The target is a peroxiredoxin from Burkholderiales, possibly a single domain of the full protein.

Target sequence: MTASLWQRLATVLRRQRWRAHLGTLLTVMAVLVGAHLWQTRHVPSGPVPDLPLVLTSGETTTLHAWRARHPGQPVALHVWAEWCPICRTEEHSITRLHQDWPVLTLAMQSGSLQTVQKVLEKRQLPWNTAIDSQGTLARSLGVQSVPALLVIDVHGHVRAATVGYTSEIGMRLRMLWVRMVQ

The starting binder is a 73-residue minibinder: SEKAKQEAYQKRRLPRIDRMMGIIAEMIAVNIQMYEHPDSDEEGFDRLFNRFMDLFLEFLKLYIIDPKDALAQ

Predicted complex (target, then binder):
């Protein structure tokens, strides 16, 4: 066999391996996108239901009334639970997001108002959290696991949603996108 | 009504997501076949790669139809 034959064979092997590696990269990307879509498949993208809310401040209100306090802006709804370790990694991101955007947090299956209030105090979270002791409010929103973030536009429609970890940059980009397209 | 609109959206979105999951499974299978393919058969490999790229492009088309979380990254 000549040196040119070995050179041609090596070139073919590198091209096929490169294409196979490209295929792996695209497959991994598709798997990550697919996992995200699967986790959010039941979250409606239409109008949110109006939910009765009892907040850790003691205030009673509704989701519609709460959104109405922030006219002209999208709002974020963050669903968390005290038993959720991934939710702990987002606490500072949500707190910082809340400084620039309207954010309502919802404590799913985390006990009574007093229990959640103690959790927020112990963790030094300055949130006024809605209580969802039985998880029924979260289920009404199509949220089956935590953490979750719903971005609701000025018309009361869910325009963006995530389930599982979301970076602060990811949260802010969703708020900006919804503000622009609403 | 708003309930009817939500139900129509769910009817369109859920089958689309199911199809996308199926496409991912096919992409995995074809990608494995590309690694196992004999090095001497360039035509066979090109057919596998074209099949893979067709799957990926269909995945992208289905994703773009509903860009609800286009900025998820």

Every structure here is a computed model, and every change in binding is a model's forecast, not a laboratory observation.

The first step makes the substitution P15A in the binder's first helix. Pro15 has no lasting contact with the target, although its neighbor Leu14 packs against the target's Arg41. The predicted effect is neutral, so the starting design remains the best design so far. Ala15 doesn't reach the target either. Swapping one small nonpolar side chain for another, away from the interface, probably gives the model little to score.

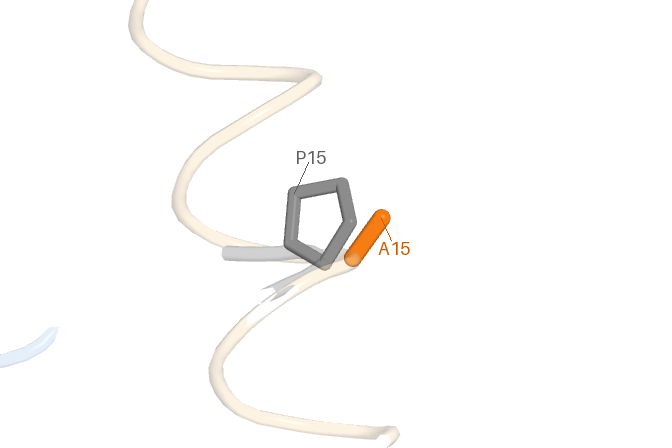
P15A in the binder's first helix, with the old side chain gray, the new one orange and the target blue; no target residue is close enough to be drawn. The close-ups each come from a single predicted structure, whose polar contacts are dashed; only those that persist from model to model count as bonds in the text.

The second step is Y9H, also in the first helix. Tyr9 only grazes the target's Ser45, which sits in a loop. The change comes out level in the prediction and is not kept. His9 does form a hydrogen bond to Ser45, a reasonable match of two polar side chains. Perhaps that bond merely makes up for the larger aromatic surface that leaves with tyrosine.

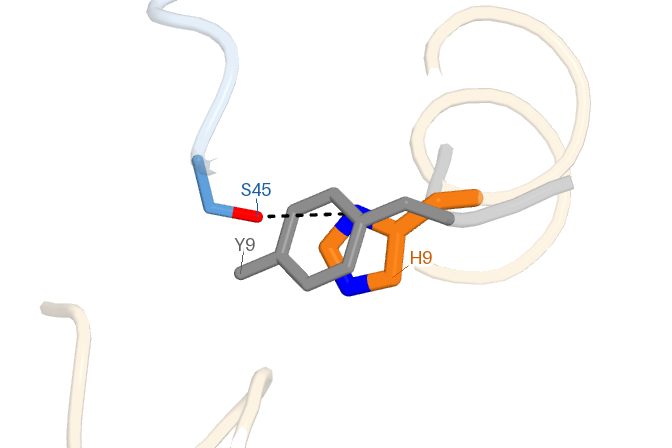
Y9H beside the target's Ser45.

Next comes F52L, in the middle of the binder's second helix. Phe52 packs against Gly23 and Leu26 on one of the target's helices. By the model, the variant is about as likely to bind as its parent, and Phe52 stays. Leu52 still covers Gly23 but no longer packs on Leu26, as might be expected of a smaller side chain. Around it, the binder's Asn31 loses its packing on Gly23 and its hydrogen bond to the backbone of Ala20, while Gln10, Met27 and Ile28 pick up packing on His42, Thr27 and Val31. These gains and losses may roughly cancel.

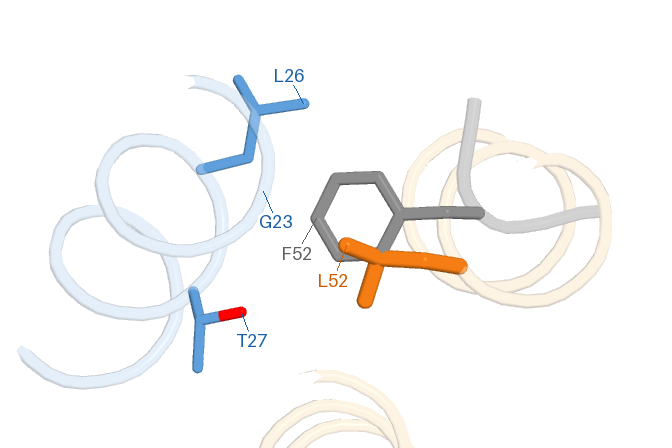
F52L against the target's Gly23, Leu26 and Thr27.

The fourth step is P67I, near the end of the second helix. Pro67 makes only marginal contact with the target's Trp177. The variant comes out ahead in the prediction, a plain gain, and P67I is carried forward. Ile67 itself has no lasting contact with the target, so the benefit isn't a direct one. Elsewhere, Gln10 now hydrogen-bonds to the backbone of Arg41, Tyr63 packs on Leu37, and the backbone of Ala70 hydrogen-bonds to Ser45. One possible reason is that isoleucine, unlike proline, suits the inside of a helix, which could help this end of the binder settle; the contacts alone don't prove it.

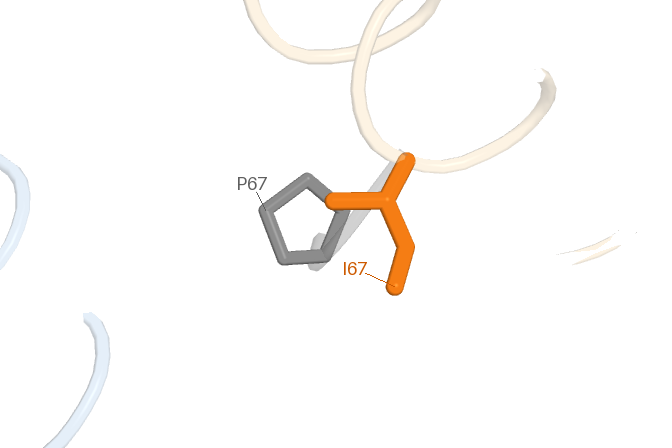
P67I near the end of the second helix; no target residue is close enough to be drawn.

The fifth step joins two substitutions on that new background: A4L, near the start of the first helix, and N50D, in the second. Neither Ala4 nor Asn50 touches the target in any lasting way. The pair is expected to leave affinity about where it was, and neither change is kept. Leu4 and Asp50 are equally remote from the target. Met21 gains packing on Trp38, but that isn't matched by a predicted gain. A bigger nonpolar side chain at 4 and a new negative charge at 50 both seem to lack a partner.

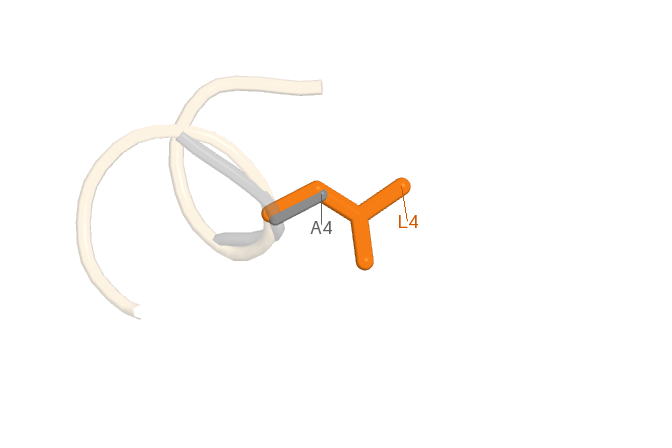
A4L near the start of the first helix; no target residue is close enough to be drawn.

The sixth step is D66E, late in the second helix, where Asp66 lies at the fringe of the target's Leu37. There is no clear predicted gain or loss, and Asp66 stays. Glu66 sits at the same fringe, keeping the negative charge on a slightly longer side chain. Across the interface, the binder's Arg13 now packs on Arg41 and hydrogen-bonds to the backbone of Val43, yet the overall forecast hardly moves. The contacts don't explain why.

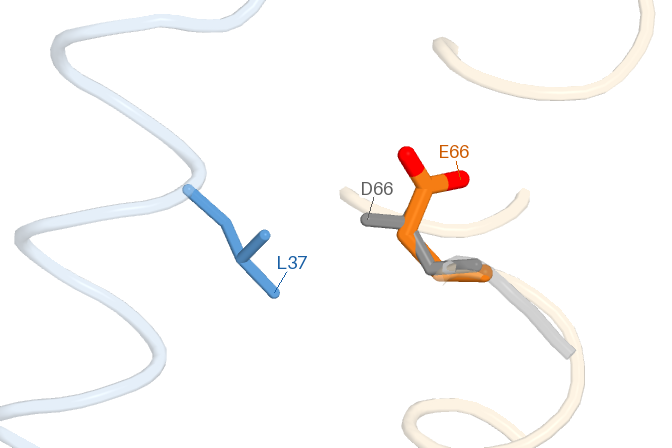
D66E near the target's Leu37.

The seventh step tries N50D by itself. Asn50, in the second helix, has no lasting target contact. The variant ranks level with the best design so far, which is unchanged. Asp50 has no target contact either. Asparagine and aspartate are nearly the same size, so the main difference is a charge, and here it seems to have nothing on the target to pair with.

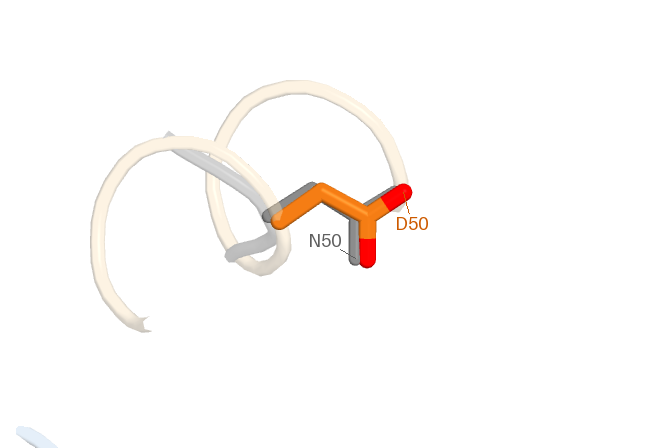
N50D in the second helix; no target residue is close enough to be drawn.

The eighth step, M27Y, moves to the heart of the first helix, where Met27 packs on the target's Ala30. The predicted effect is again close to zero, and methionine stays. Tyr27 keeps the contact with Ala30 and adds one with Thr27, as a larger aromatic side chain plausibly can. In exchange, Asn31 loses its hydrogen bond to the backbone of Ala20, and Met53 no longer packs on Leu26. The wider reach may be paid for by its neighbors.

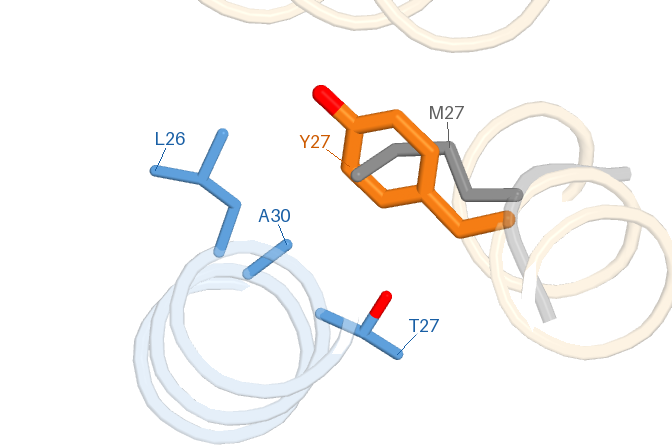
M27Y against the target's Leu26, Thr27 and Ala30.

The ninth step combines N50D and D66E. Asn50 is clear of the target, and Asp66 only skirts Leu37. Together they are expected neither to enhance nor to reduce affinity noticeably, and the best design so far stands. Asp50 is still without a partner, and Glu66 still skirts Leu37. Arg13 again packs on Arg41 and hydrogen-bonds to the backbone of Val43, just as it does with D66E alone. Adding the charge at 50 appears to contribute nothing further.

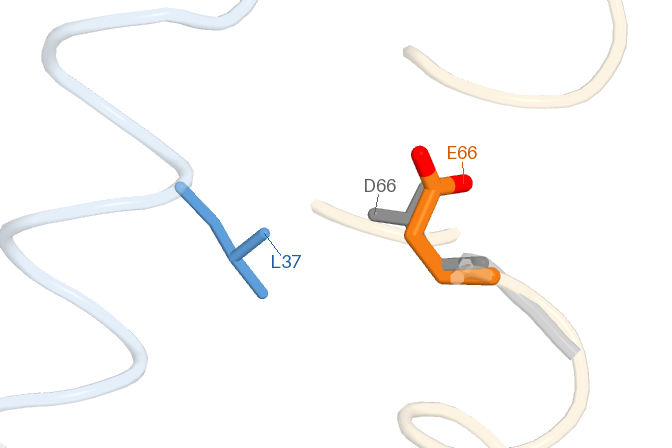
D66E, from the pair with N50D, near the target's Leu37.

The tenth step pairs N31L, in the first helix, with E42L, in the second. Asn31 is busy: it hydrogen-bonds to the backbones of Ala20 and Thr24 and to Thr24's side chain, and it packs on Gly23. Glu42 packs on Val12. The pair comes out about even in the prediction, so both original residues stay. Leu31 gives up every one of those hydrogen bonds and packs on Gly23, Thr24 and Thr27 instead, while Leu42 still packs on Val12. Met21 gains Trp38, but Met34 loses Ala20 and Tyr35 loses its packing on His21. Nonpolar packing may be standing in for the lost polar contacts, though with two changes at once their separate effects can't be told apart.

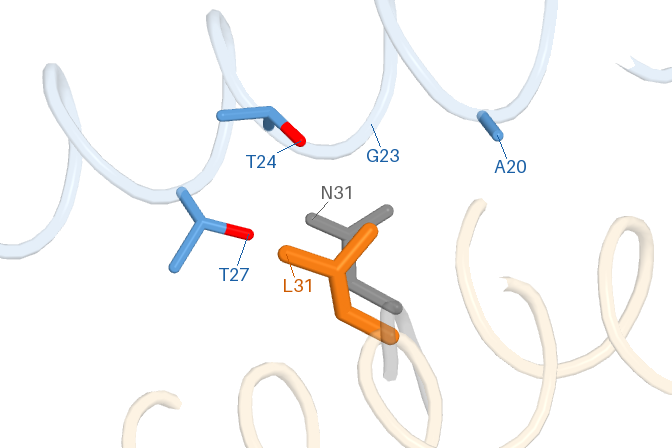
N31L against the target's Ala20, Gly23, Thr24 and Thr27.

The eleventh step sets A4L and P15A together in the first helix. Neither Ala4 nor Pro15 has a lasting contact with the target. The model sees no real difference in binding, and neither change is kept. Leu4 and Ala15 remain off the interface. Gln10 loses its hydrogen bond to the backbone of Arg41, and Leu14 its packing on His42, but the forecast doesn't register a clear loss. Nothing in the contacts says why.

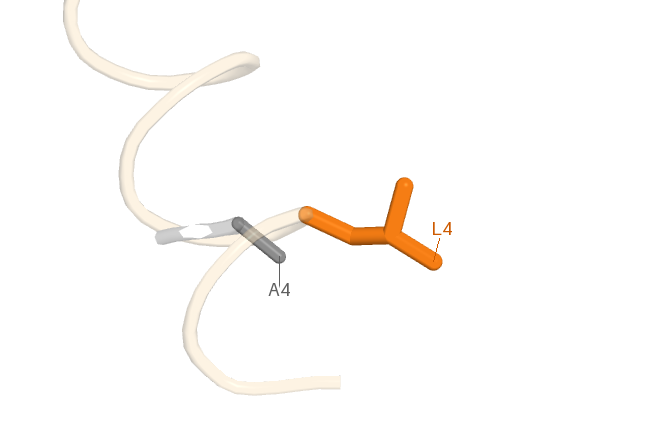
A4L, from the pair with P15A; no target residue is close enough to be drawn.

The twelfth step keeps A4L but joins it to H37A, in the loop between the two helices. Ala4 and His37 are both free of lasting target contact. The result is a predicted tie, and the best design so far carries on unaltered. Leu4 and Ala37 don't engage the target either. Adding nonpolar bulk at one remote site and trimming a polar ring at another probably leaves the interface much as it was.

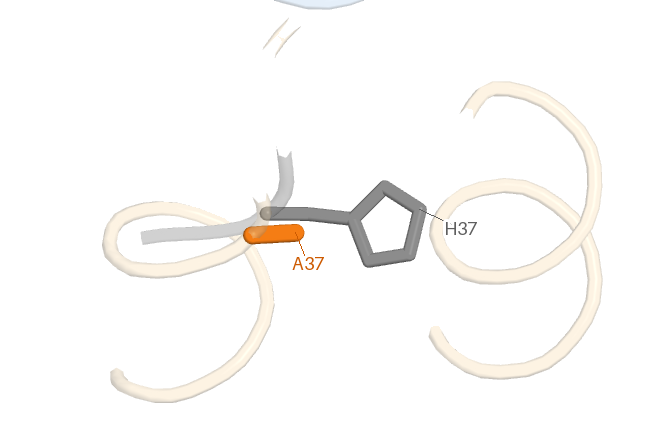
A4L, from the pair with H37A; no target residue is close enough to be drawn.

The thirteenth step, E42D, returns to the start of the second helix, where Glu42 packs on the target's Val12. The variant is neither more nor less likely to bind, by the model, and glutamate stays. Asp42 trades that packing for a hydrogen bond to Gln16, and Met21 gains packing on Trp38. The shorter acidic side chain finds a polar partner but gives up a nonpolar one, which may be why the balance holds.

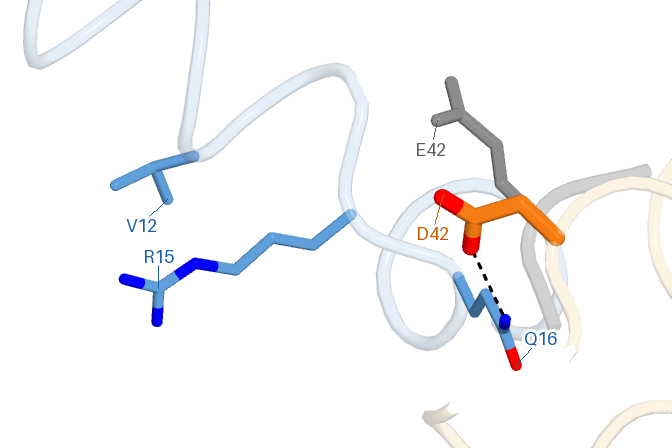
E42D near the target's Val12, Arg15 and Gln16.

The fourteenth step combines N31T with F56W. Asn31 holds the same hydrogen bonds to Ala20 and Thr24 and the same packing on Gly23, while Phe56, in the second helix, packs on Leu26. The two changes together have no distinct predicted effect and are set aside. Thr31 packs on Thr24 and hydrogen-bonds to Thr27, losing asparagine's links to the target's backbone. Trp56 keeps hold of Leu26, as another large aromatic side chain can. Met27 also gains packing on Thr27. The smaller polar residue seems to find a substitute partner, but the pair doesn't show what each change does alone.

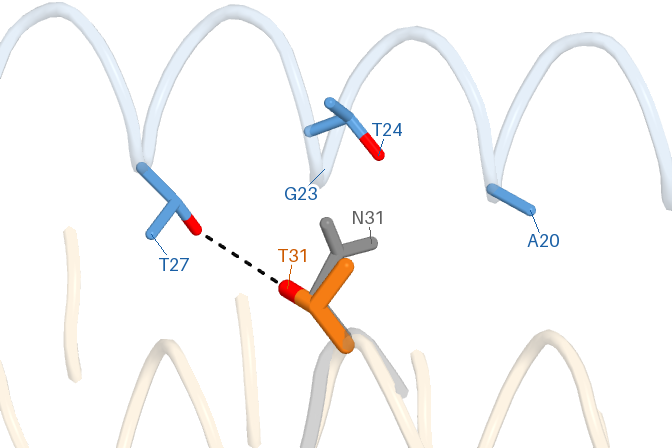
N31T against the target's Ala20, Gly23, Thr24 and Thr27.

The fifteenth step is H37A alone. His37, in the loop, has no lasting contact with the target. Predicted affinity stays roughly level, and so does the design. Ala37 makes no contact either, so removing the polar ring seems to cost the interface nothing.

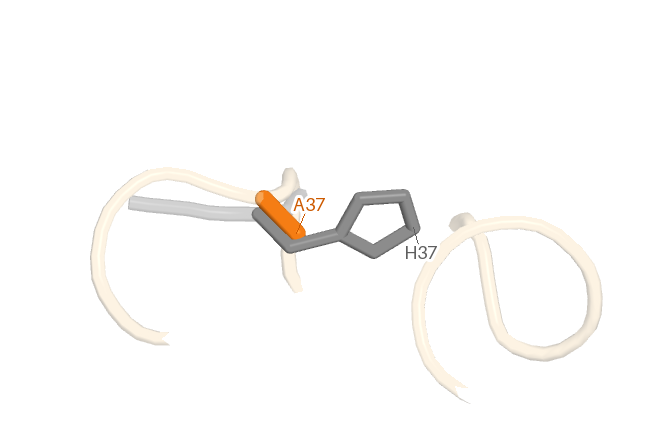
H37A in the loop between the helices; no target residue is close enough to be drawn.

The sixteenth step puts P15A and D66E together. Pro15 is off the interface, and Asp66 just brushes Leu37. This pair is expected to enhance affinity, again by a plain margin, and both substitutions are carried forward. Neither new side chain has a lasting target contact. Instead, Arg13 gains a hydrogen bond to Thr40's side chain, and the backbone of Gln73 gains one to His157, on a target strand. Leu14's packing on His42 and the Ala70 backbone's bond to Ser45 are lost. The new polar contacts may help, but the credit belongs to the pair: D66E alone made no clear difference on this same background, and P15A made none on the starting design.

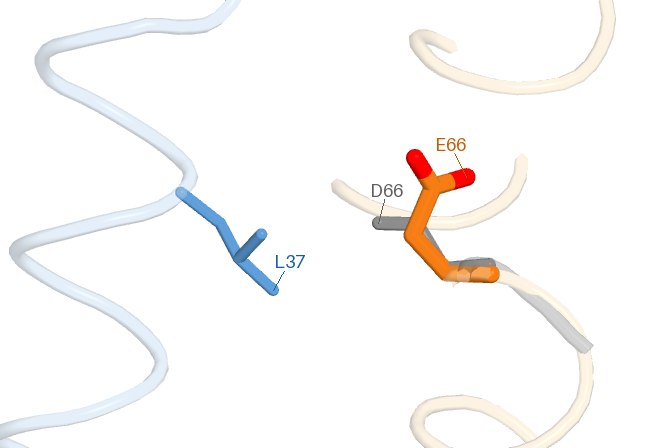
D66E, from the pair with P15A, near the target's Leu37.

The seventeenth step tries N50D once more, now on the improved background. Asn50 still has no lasting target contact. The forecast is flat, and the substitution is not kept. Asp50 remains without a partner, so the added charge again appears to go unused.

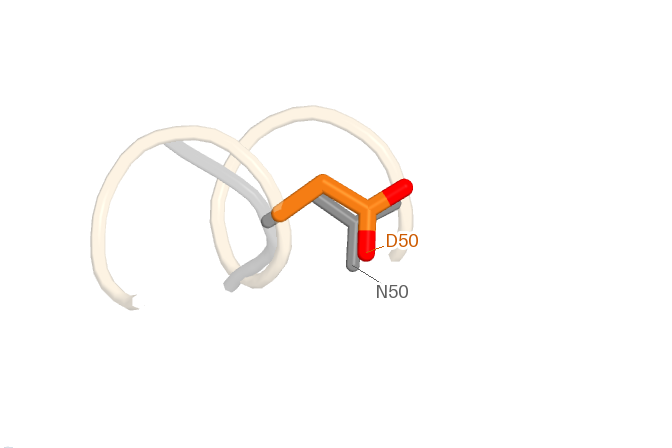
N50D on the newer background; no target residue is close enough to be drawn.

The best design overall is therefore the one from the sixteenth step, carrying P15A, D66E and P67I. It is predicted to bind far better than the starting design.

Final binder sequence: SEKAKQEAYQKRRLARIDRMMGIIAEMIAVNIQMYEHPDSDEEGFDRLFNRFMDLFLEFLKLYIIEIKDALAQ

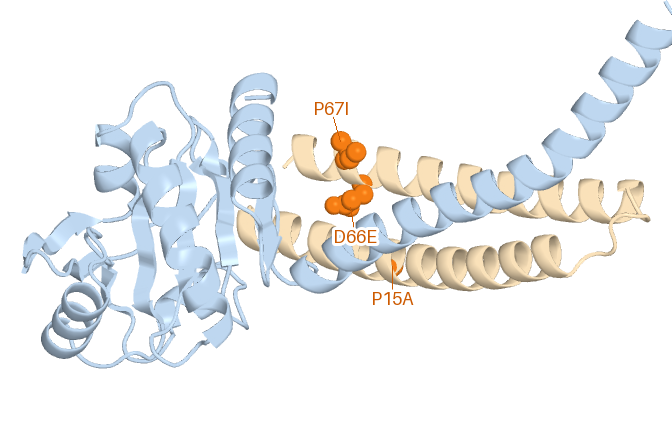
The whole final complex, with the target pale blue, the binder pale orange and the side chains that differ from the start shown as orange spheres.

What this target wants from a binder, as far as the predictions go, is two helices lying along a mostly nonpolar surface, with polar contacts around it. On the first helix, Ile17, Met20, Ile24 and Met27 cover Leu37, Ala30 and Val31. On the second, Phe49, Phe52, Phe56, Phe59 and Tyr63 cover a stretch from Leu22 through Leu26 to Val33 and Leu37. These positions call for sizeable nonpolar or aromatic side chains, but the exact choice looks forgiving where it was tested: leucine at 52 and tyrosine at 27 both come out about level.

Polar side chains earn their place where they find partners. Asn31 and Tyr35 hydrogen-bond around Ala20 and Thr24, Arg13 does so around Thr40 and Arg41, and Asp46 forms a salt bridge with Arg19. Position 31 tolerates leucine or threonine only in tested pairs, so its own preference remains open. Histidine at 9 and aspartate at 42 each gain a hydrogen bond without a predicted benefit, a reminder that one new contact needn't improve the whole.

The predictions favor replacing Pro67 with isoleucine, and replacing Pro15 and Asp66 together with alanine and glutamate, even though none of the new side chains holds the target directly. Changes at 4, 37 and 50, also away from the target, bring nothing measurable in the model, so distance from the interface is no guide by itself. What to avoid, on general chemical grounds, is a charge buried without a partner against the nonpolar surface, or a positive one facing Arg19.